The target is a reverse transcriptase zinc-binding domain-containing protein from Solanaceae.

Target sequence: MAKWGVTKNLTCPLCQEEDENIEHLFFTCKFIAGIWNKLLAWQGVQHTGMKWHEEVQWAIKYMKGRNSIAQVYRMCLAGTIYHVWIERNCRIFQTKQRSEEFMIRHIIREIHGIGSQQWRIGNRLQQLNNYP

Starting minibinder sequence: SEELREMIEILKRQEKMAKELIKLFRKFMPIFAGDDDDDDGDDPFIKLAKMFIKSLQEQFEMFKKMRKELEKELEEEEEEQ

Computed backbone of the complex, before any changes:
């Protein structure tokens, strides 16, 4: 493993432009902001480009409920956080990259797999099933 | 060797970030949990978050083990000079 990572000076392996930390990953990084903004648009959510603290405060205000819209949003947020971490690791340890579109489709597929077991969430996902 | 030192620093960073993500999920998850604890088991968001936390914990332990092995190799390398 003598050639781990694309990171020489702790530069983010996803965007290769800025230092990496949790604040950068969610959601200042251009690669990750692209994914998250498209998932928000897919859900019909009107905001974009928020920093982590602002996103969480927004979610507390609008997405705490048990309704299917809130459930899908929270699954998308959790899935984005986790799969961004996985993609980052793939770039560092396996020198393998996946596209933004691959990431988005993978996250949505995972949400369908878990969410379709409940009819209300399944109905919401059917309504949203037009991701390009 | 310089390569070992770089690999060790990468792993230290991985451990730190994995711990931060675990804390993030653990702080974030209960905010959206319902008032009823039974919802935790059937809530798709909670199920997904718990699955991710478990995976992150396993990755943290893996990175920690790898780092300690490399630190031992570096120590042995320096003693063999």
């Amino acid at each position: 493993m003598a050639k781990w990572g694309v990171t020489k000076n702790l530069t983010c392996p996803l965007c290769q432009e800025e230092d990496e930390n949790i604040e950068h990953l969610f959601f200042t990084c251009k690669f990750i902001a692209g994914i998250w903004n498209k998932l928000l648009a897919w859900q019909g959510v009107q905001h974009t480009g928020m920093k982590w603290h602002e996103e969480v405060q927004w979610a507390i205000k609008y997405m705490k409920g048990r309704n299917s819209i809130a459930q899908v949003y929270r699954m998308c947020l959790a899935g984005t956080i986790y799969h961004v971490w996985i993609e980052r690791n793939c770039r560092i340890f396996q020198t393998k990259q996946r596209s933004e579109e691959f990431m988005i489709r993978h996250i949505i597929r995972e949400i369908h797999g878990i969410g379709s077991q409940q009819w209300r969430i399944g109905n919401r996902l059917q309504q949203l099933n037009n991701y390009p | 060797s310089e390569e070992l030192r770089e690999m060790i620093e990468i792993l230290k960073r991985q451990e730190k970030m994995a711990k931060e993500l675990i804390k993030l999920f653990r702080k974030f998850m209960p905010i959206f949990a319902g008032d009823d604890d039974d919802d935790d088991g059937d809530d798709p968001f909670i199920k997904l978050a718990k699955m991710f936390i478990k995976s992150l914990q396993e990755q943290f332990e893996m990175f920690k083990k790898m780092r300690k092995e490399l630190e031992k190799e570096l120590e042995e390398e320096e003693e063999e000079q």

All structures and effects described here come from a model's predictions, not from measurements, and real binding may differ.

## Mutant 1: F52W

The change F52W, in the binder's second helix, leaves predicted binding about where it was. F52 rests against the target's A78, G79, Y82 and E110. Tryptophan keeps most of this packing but loses E110, as does the binder's nearby L48. The site appears to accept a larger ring without rewarding it. The starting sequence remains the working design, the best so far and the basis for each comparison.

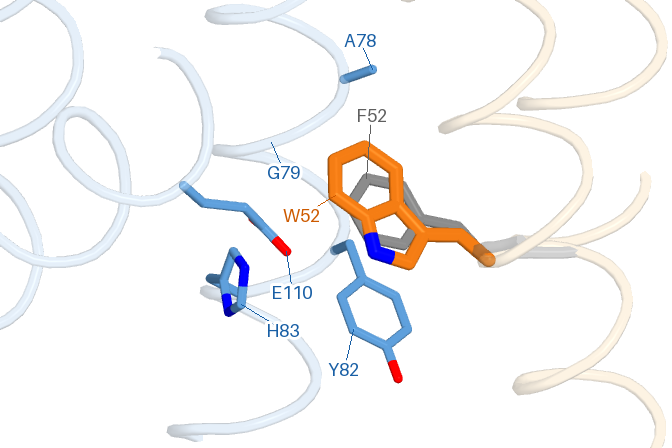
F52W beside the target's A78, G79, Y82 and E110, with the old side chain in gray, the new one in orange and target residues in blue. The close-ups each come from a single predicted structure, whose polar contacts are dashed; the description keeps to bonds found in a majority of the models.

## Mutant 2: M7I

M7I, in the first helix, scores about level with the working design. The flexible methionine reaches the target's W4, whereas the shorter, branched isoleucine makes no lasting contact. This touch near the target's N-terminus therefore seems to contribute little, and M7 stays.

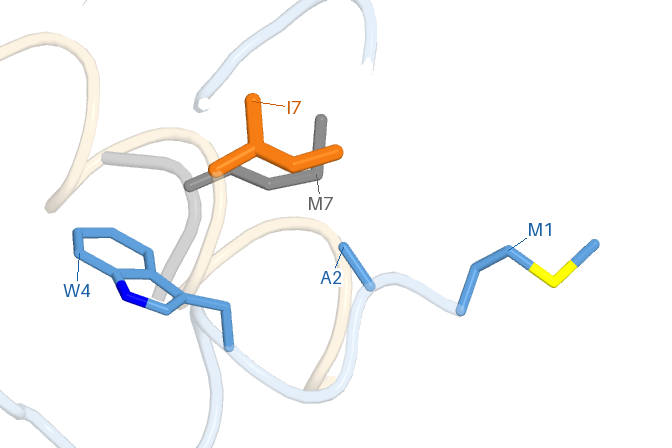
M7I near the target's M1, A2 and W4.

## Mutant 3: F45W

With F45W, predicted affinity hardly moves. F45, early in the second helix, lies against the target's R74, M75 and A78; tryptophan trades A78 for Q71. Elsewhere, the binder's R13 gains hydrogen bonds to the target's backbone, while its D42 loses one to the target's Q118. These gains and losses may cancel, and the change is dropped.

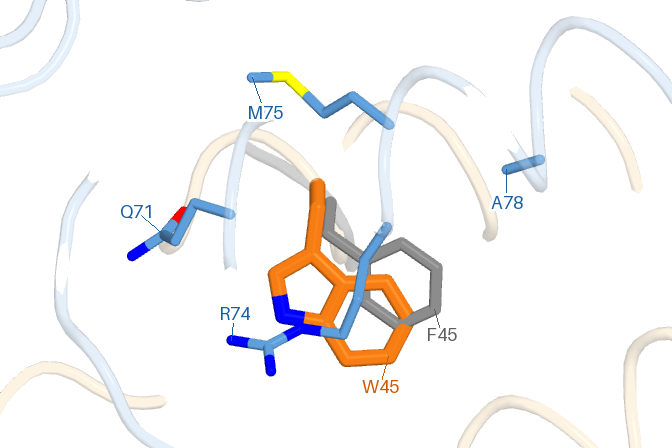
F45W with the target's Q71, R74, M75 and A78.

## Mutant 4: M7Q, F28Y, L48N

Together, M7Q, F28Y and L48N are expected neither to help nor to hurt. Glutamine still touches the target's W4. At position 28, late in the first helix, the ring shifts from the target's L77 to W52 and V56. In the second helix, the polar N48 keeps the target's I114 but gives up M75 and E110. Opposing effects could be hidden in this combination, which is not kept.

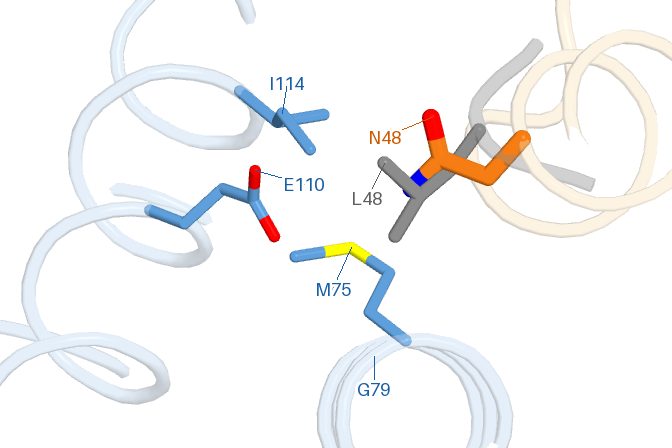
L48N among the target's M75, G79, E110 and I114.

## Mutant 5: Q14I, M17Y, F52L

The combination of Q14I, M17Y and F52L makes no real difference to predicted binding. In the first helix, isoleucine replaces Q14's hydrogen bonds to the target's R88 and N89 with packing on W85 and N89. Y17 adds a hydrogen bond to the target's E20 and reaches I22 and L25. The smaller L52 retains only the target's A78 and Y82. The new contacts may merely offset the lost ones, and the working design stands.

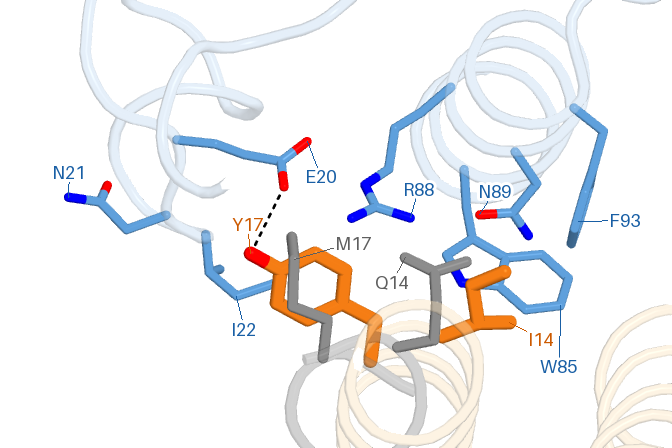
M17Y and Q14I facing the target's E20, I22, W85, R88, N89 and F93.

## Mutant 6: F52Y

F52Y is predicted to improve binding. Tyrosine preserves the phenylalanine's packing on the target's A78, G79, Y82 and E110, and adds a hydrogen bond to E110. Since the residues differ only by a hydroxyl, that bond is the likely source of the gain. The ring suits the nonpolar part of the site and its tip suits the carboxylate, a pairing that neither tryptophan nor leucine achieved. This mutant becomes the working design.

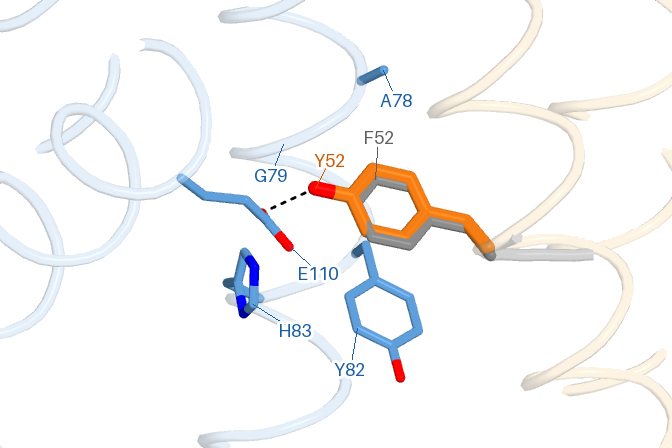
F52Y with the target's A78, G79, Y82 and E110.

## Mutant 7: Q14L, K47S, F63L

Predicted affinity holds steady when Q14L, K47S and F63L are added. Leucine at 14 packs on the target's W85 and F93 but cannot make glutamine's hydrogen bonds. In the second helix, the short S47 loses lysine's hydrogen bond to the target's Q117, while L63 still meets F93. Those polar contacts appear dispensable in this combination, perhaps because new packing compensates. None of the changes is retained.

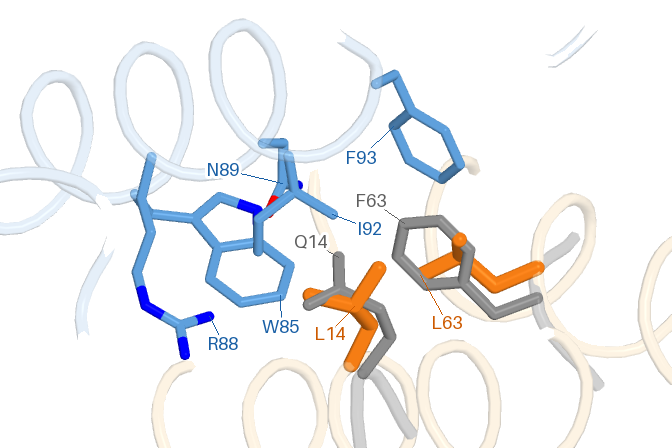
Q14L and F63L near the target's W85, R88, N89 and F93.

## Mutant 8: E6M

E6M has no appreciable effect on predicted binding. The glutamate, near the start of the first helix, has no persistent partner, whereas methionine reaches the target's M1 and K8. As at position 7, contact with the target's N-terminal loop seems to count for little, possibly because that segment is flexible. E6 stays.

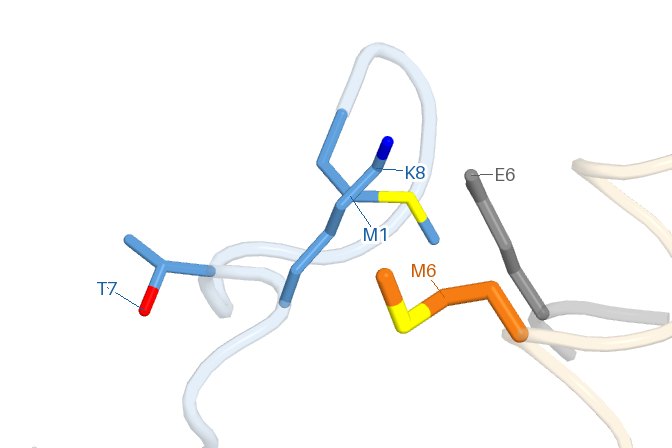
E6M beside the target's M1, T7 and K8.

## Mutant 9: L24S, F28R, F45L

With L24S, F28R and F45L, predicted binding is much weaker. L24, in the first helix, packs on the target's W52 and I81; serine only grazes W52. R28 brings a charge against the target's nonpolar W52 and V56 and loses L77, while L45 no longer reaches A78. The binder's F32 also slips off the target's A59 and I60. Disruption of this hydrophobic surface probably explains the loss, though no single change can be blamed. The mutant is discarded.

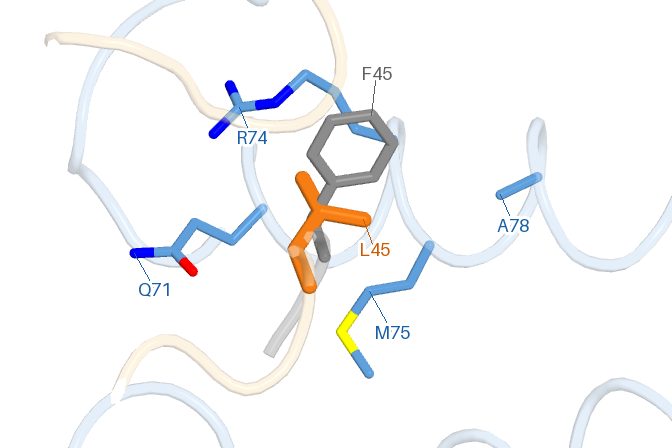
F45L with the target's Q71, R74, M75 and A78.

## Mutant 10: L48M

L48M scores much like the working design. Methionine keeps leucine's packing on the target's M75 and I114 and loses only E110. A hydrophobic side chain of similar size appears to serve equally well here, so L48 remains.

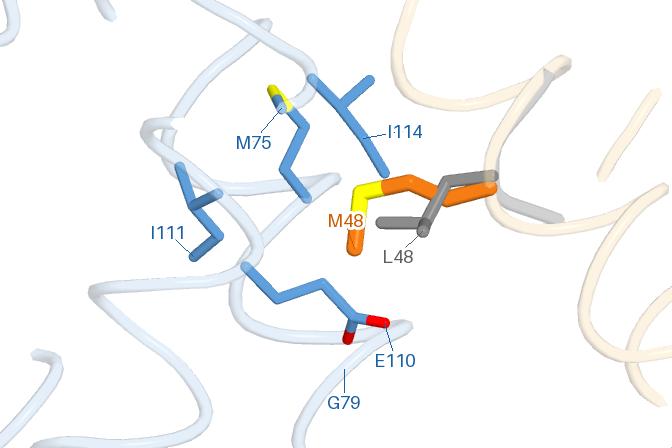
L48M among the target's M75, E110 and I114.

## Mutant 11: F45Y

For F45Y, predicted affinity is essentially unchanged. The ring stays on the target's R74 and M75 but leaves A78. Unlike the hydroxyl at position 52, this one gains no hydrogen bond to the target, which may be why the same substitution brings no benefit here. F45 is kept.

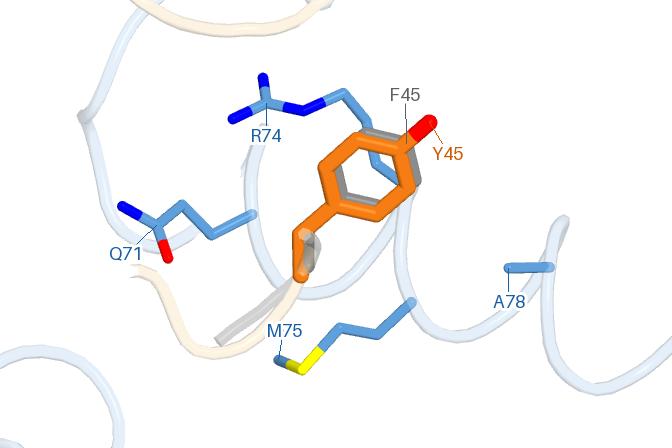
F45Y near the target's R74, M75 and A78.

## Mutant 12: E3R, F25Y, F32M

E3R, F25Y and F32M, all in the first helix, together leave predicted binding as it was. R3 loses glutamate's contact with the target's M1. Y25 keeps its packing on the target's A78 and I81 and adds hydrogen bonds to the backbone of A78 and Y82. M32 holds the target's A59, I60 and R74 but not M63 or K64. Lost packing may cancel the new bonds, and the working design is unaltered.

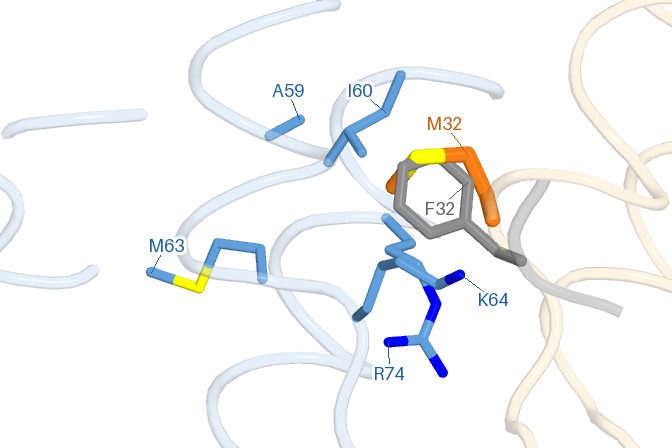
F32M against the target's A59, I60, M63, K64 and R74.

## Mutant 13: A18L, Y52A, Q59S

Predicted affinity falls sharply with A18L, Y52A and Q59S. L18, in the first helix, touches the target's W85 just as alanine did. A52 keeps only the target's Y82, surrendering the ring's other packing and the hydrogen bond to E110. Further along the second helix, S59 loses glutamine's hydrogen bonds to the target's W85 and N89. The two shortened side chains are the likeliest causes, although crowding by L18 cannot be excluded. These changes are set aside.

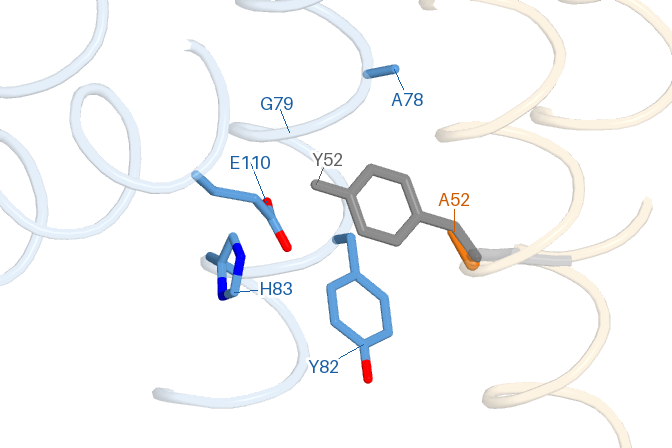
Y52A with the target's A78, G79, Y82 and E110.

## Mutant 14: F25M, D43G, P44L

The mutant carrying F25M, D43G and P44L scores on a par with the working design. M25 covers the target's A78 and I81 as phenylalanine did, suggesting that a ring is not essential there. Loop position 43 makes only glancing contact before and after. At the start of the second helix, L44 exchanges the target's M75 for I114 and G115 while keeping Q118 and I121. Nothing is carried forward.

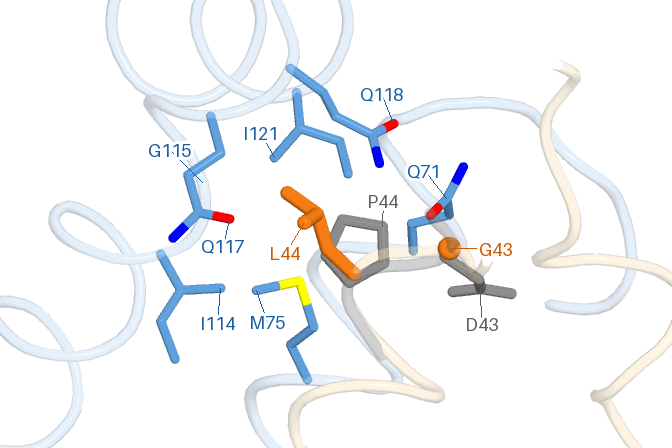
P44L and D43G near the target's M75, I114, G115, Q118 and I121.

## Mutant 15: M7Q, Q14T, D42K

M7Q, Q14T and D42K together are expected to help binding. Q7 touches the target's M1 and W4 just as methionine did. T14 loses the hydrogen bond to the target's N89, but keeps the one to R88 and adds packing on W85 and R88. Loop residue K42 retains its backbone hydrogen bond to the target's Q118, so the contacts reveal no role for its reversed charge.

Threonine may suit position 14 because it offers both packing and a hydrogen bond, whereas isoleucine and leucine offered only packing. No mutant isolates it, however, so the gain belongs to the group. All three changes enter the working design.

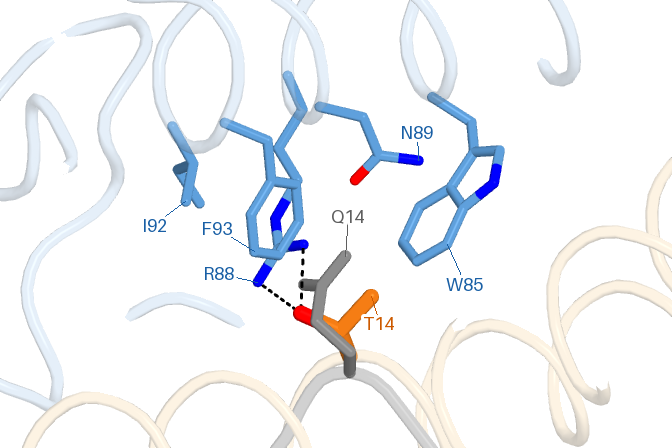
Q14T with the target's W85, R88, N89 and F93.

## Mutant 16: E3D, L21S, F63W

The set E3D, L21S and F63W is predicted to impair binding. D3 gives up what was only a marginal contact. L21, midway along the first helix, packs on the target's I22, F26 and W85, whereas serine scarcely reaches I22 and F26. The bulkier W63 extends from the target's F93 onto W85 and N89, while the binder's Q59 loses its hydrogen bond to W85. Lost leucine packing and crowding by tryptophan are both plausible causes. The mutant is not adopted.

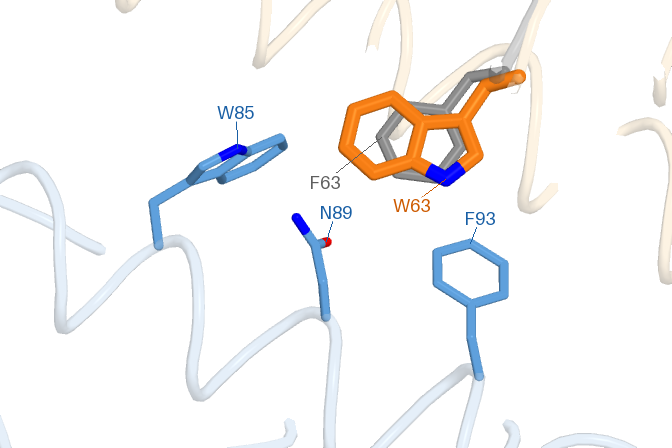
F63W beside the target's W85, N89 and F93.

## The final design

The best design is mutant 15, which carries M7Q, Q14T, D42K and F52Y. It scores far above the starting sequence, and its interface is modelled with confidence.

Final sequence: SEELREQIEILKRTEKMAKELIKLFRKFMPIFAGDDDDDDGKDPFIKLAKMYIKSLQEQFEMFKKMRKELEKELEEEEEEQ

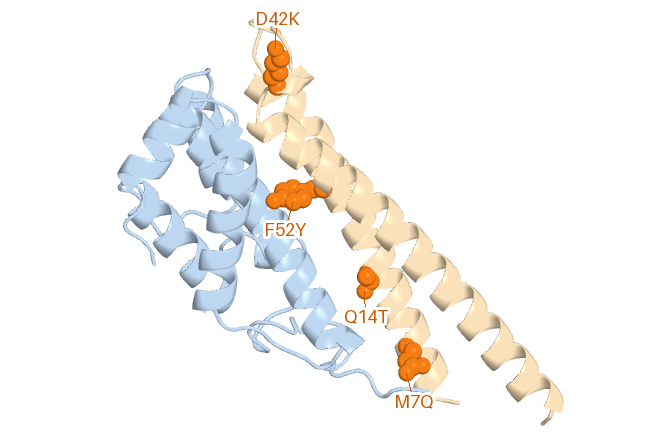
The final complex, with the target in pale blue, the binder in pale orange and the side chains that differ from the start as orange spheres.

## What the target favors

The predictions favor a broad hydrophobic face spanning both binder helices. In the first, L21, L24, F25, F28 and F32 cover a surface running from the target's I22 and F26, past W52 and I81, to A59 and I60. In the second, P44, F45 and L48 lie against the target's R74, M75, A78 and I114. Several of these positions tolerate other nonpolar or aromatic side chains, but extra bulk alone brings no predicted gain.

Polar groups appear most useful where they add a hydrogen bond while preserving packing. The clearest preference is tyrosine at binder position 52, paired with the target's E110. Around the target's W85 and R88, the predictions favor keeping Q59 and, more tentatively, threonine at 14, whose benefit appears only alongside Q7 and K42. Contacts with the target's N-terminal loop seem to matter little.

The main thing to avoid is cutting back well-packed side chains or placing charge on the hydrophobic face. Serine at 21, 24 or 59, alanine at 52 and arginine at 28 all occur in mutants with weaker predicted binding, although each was tested only alongside other changes.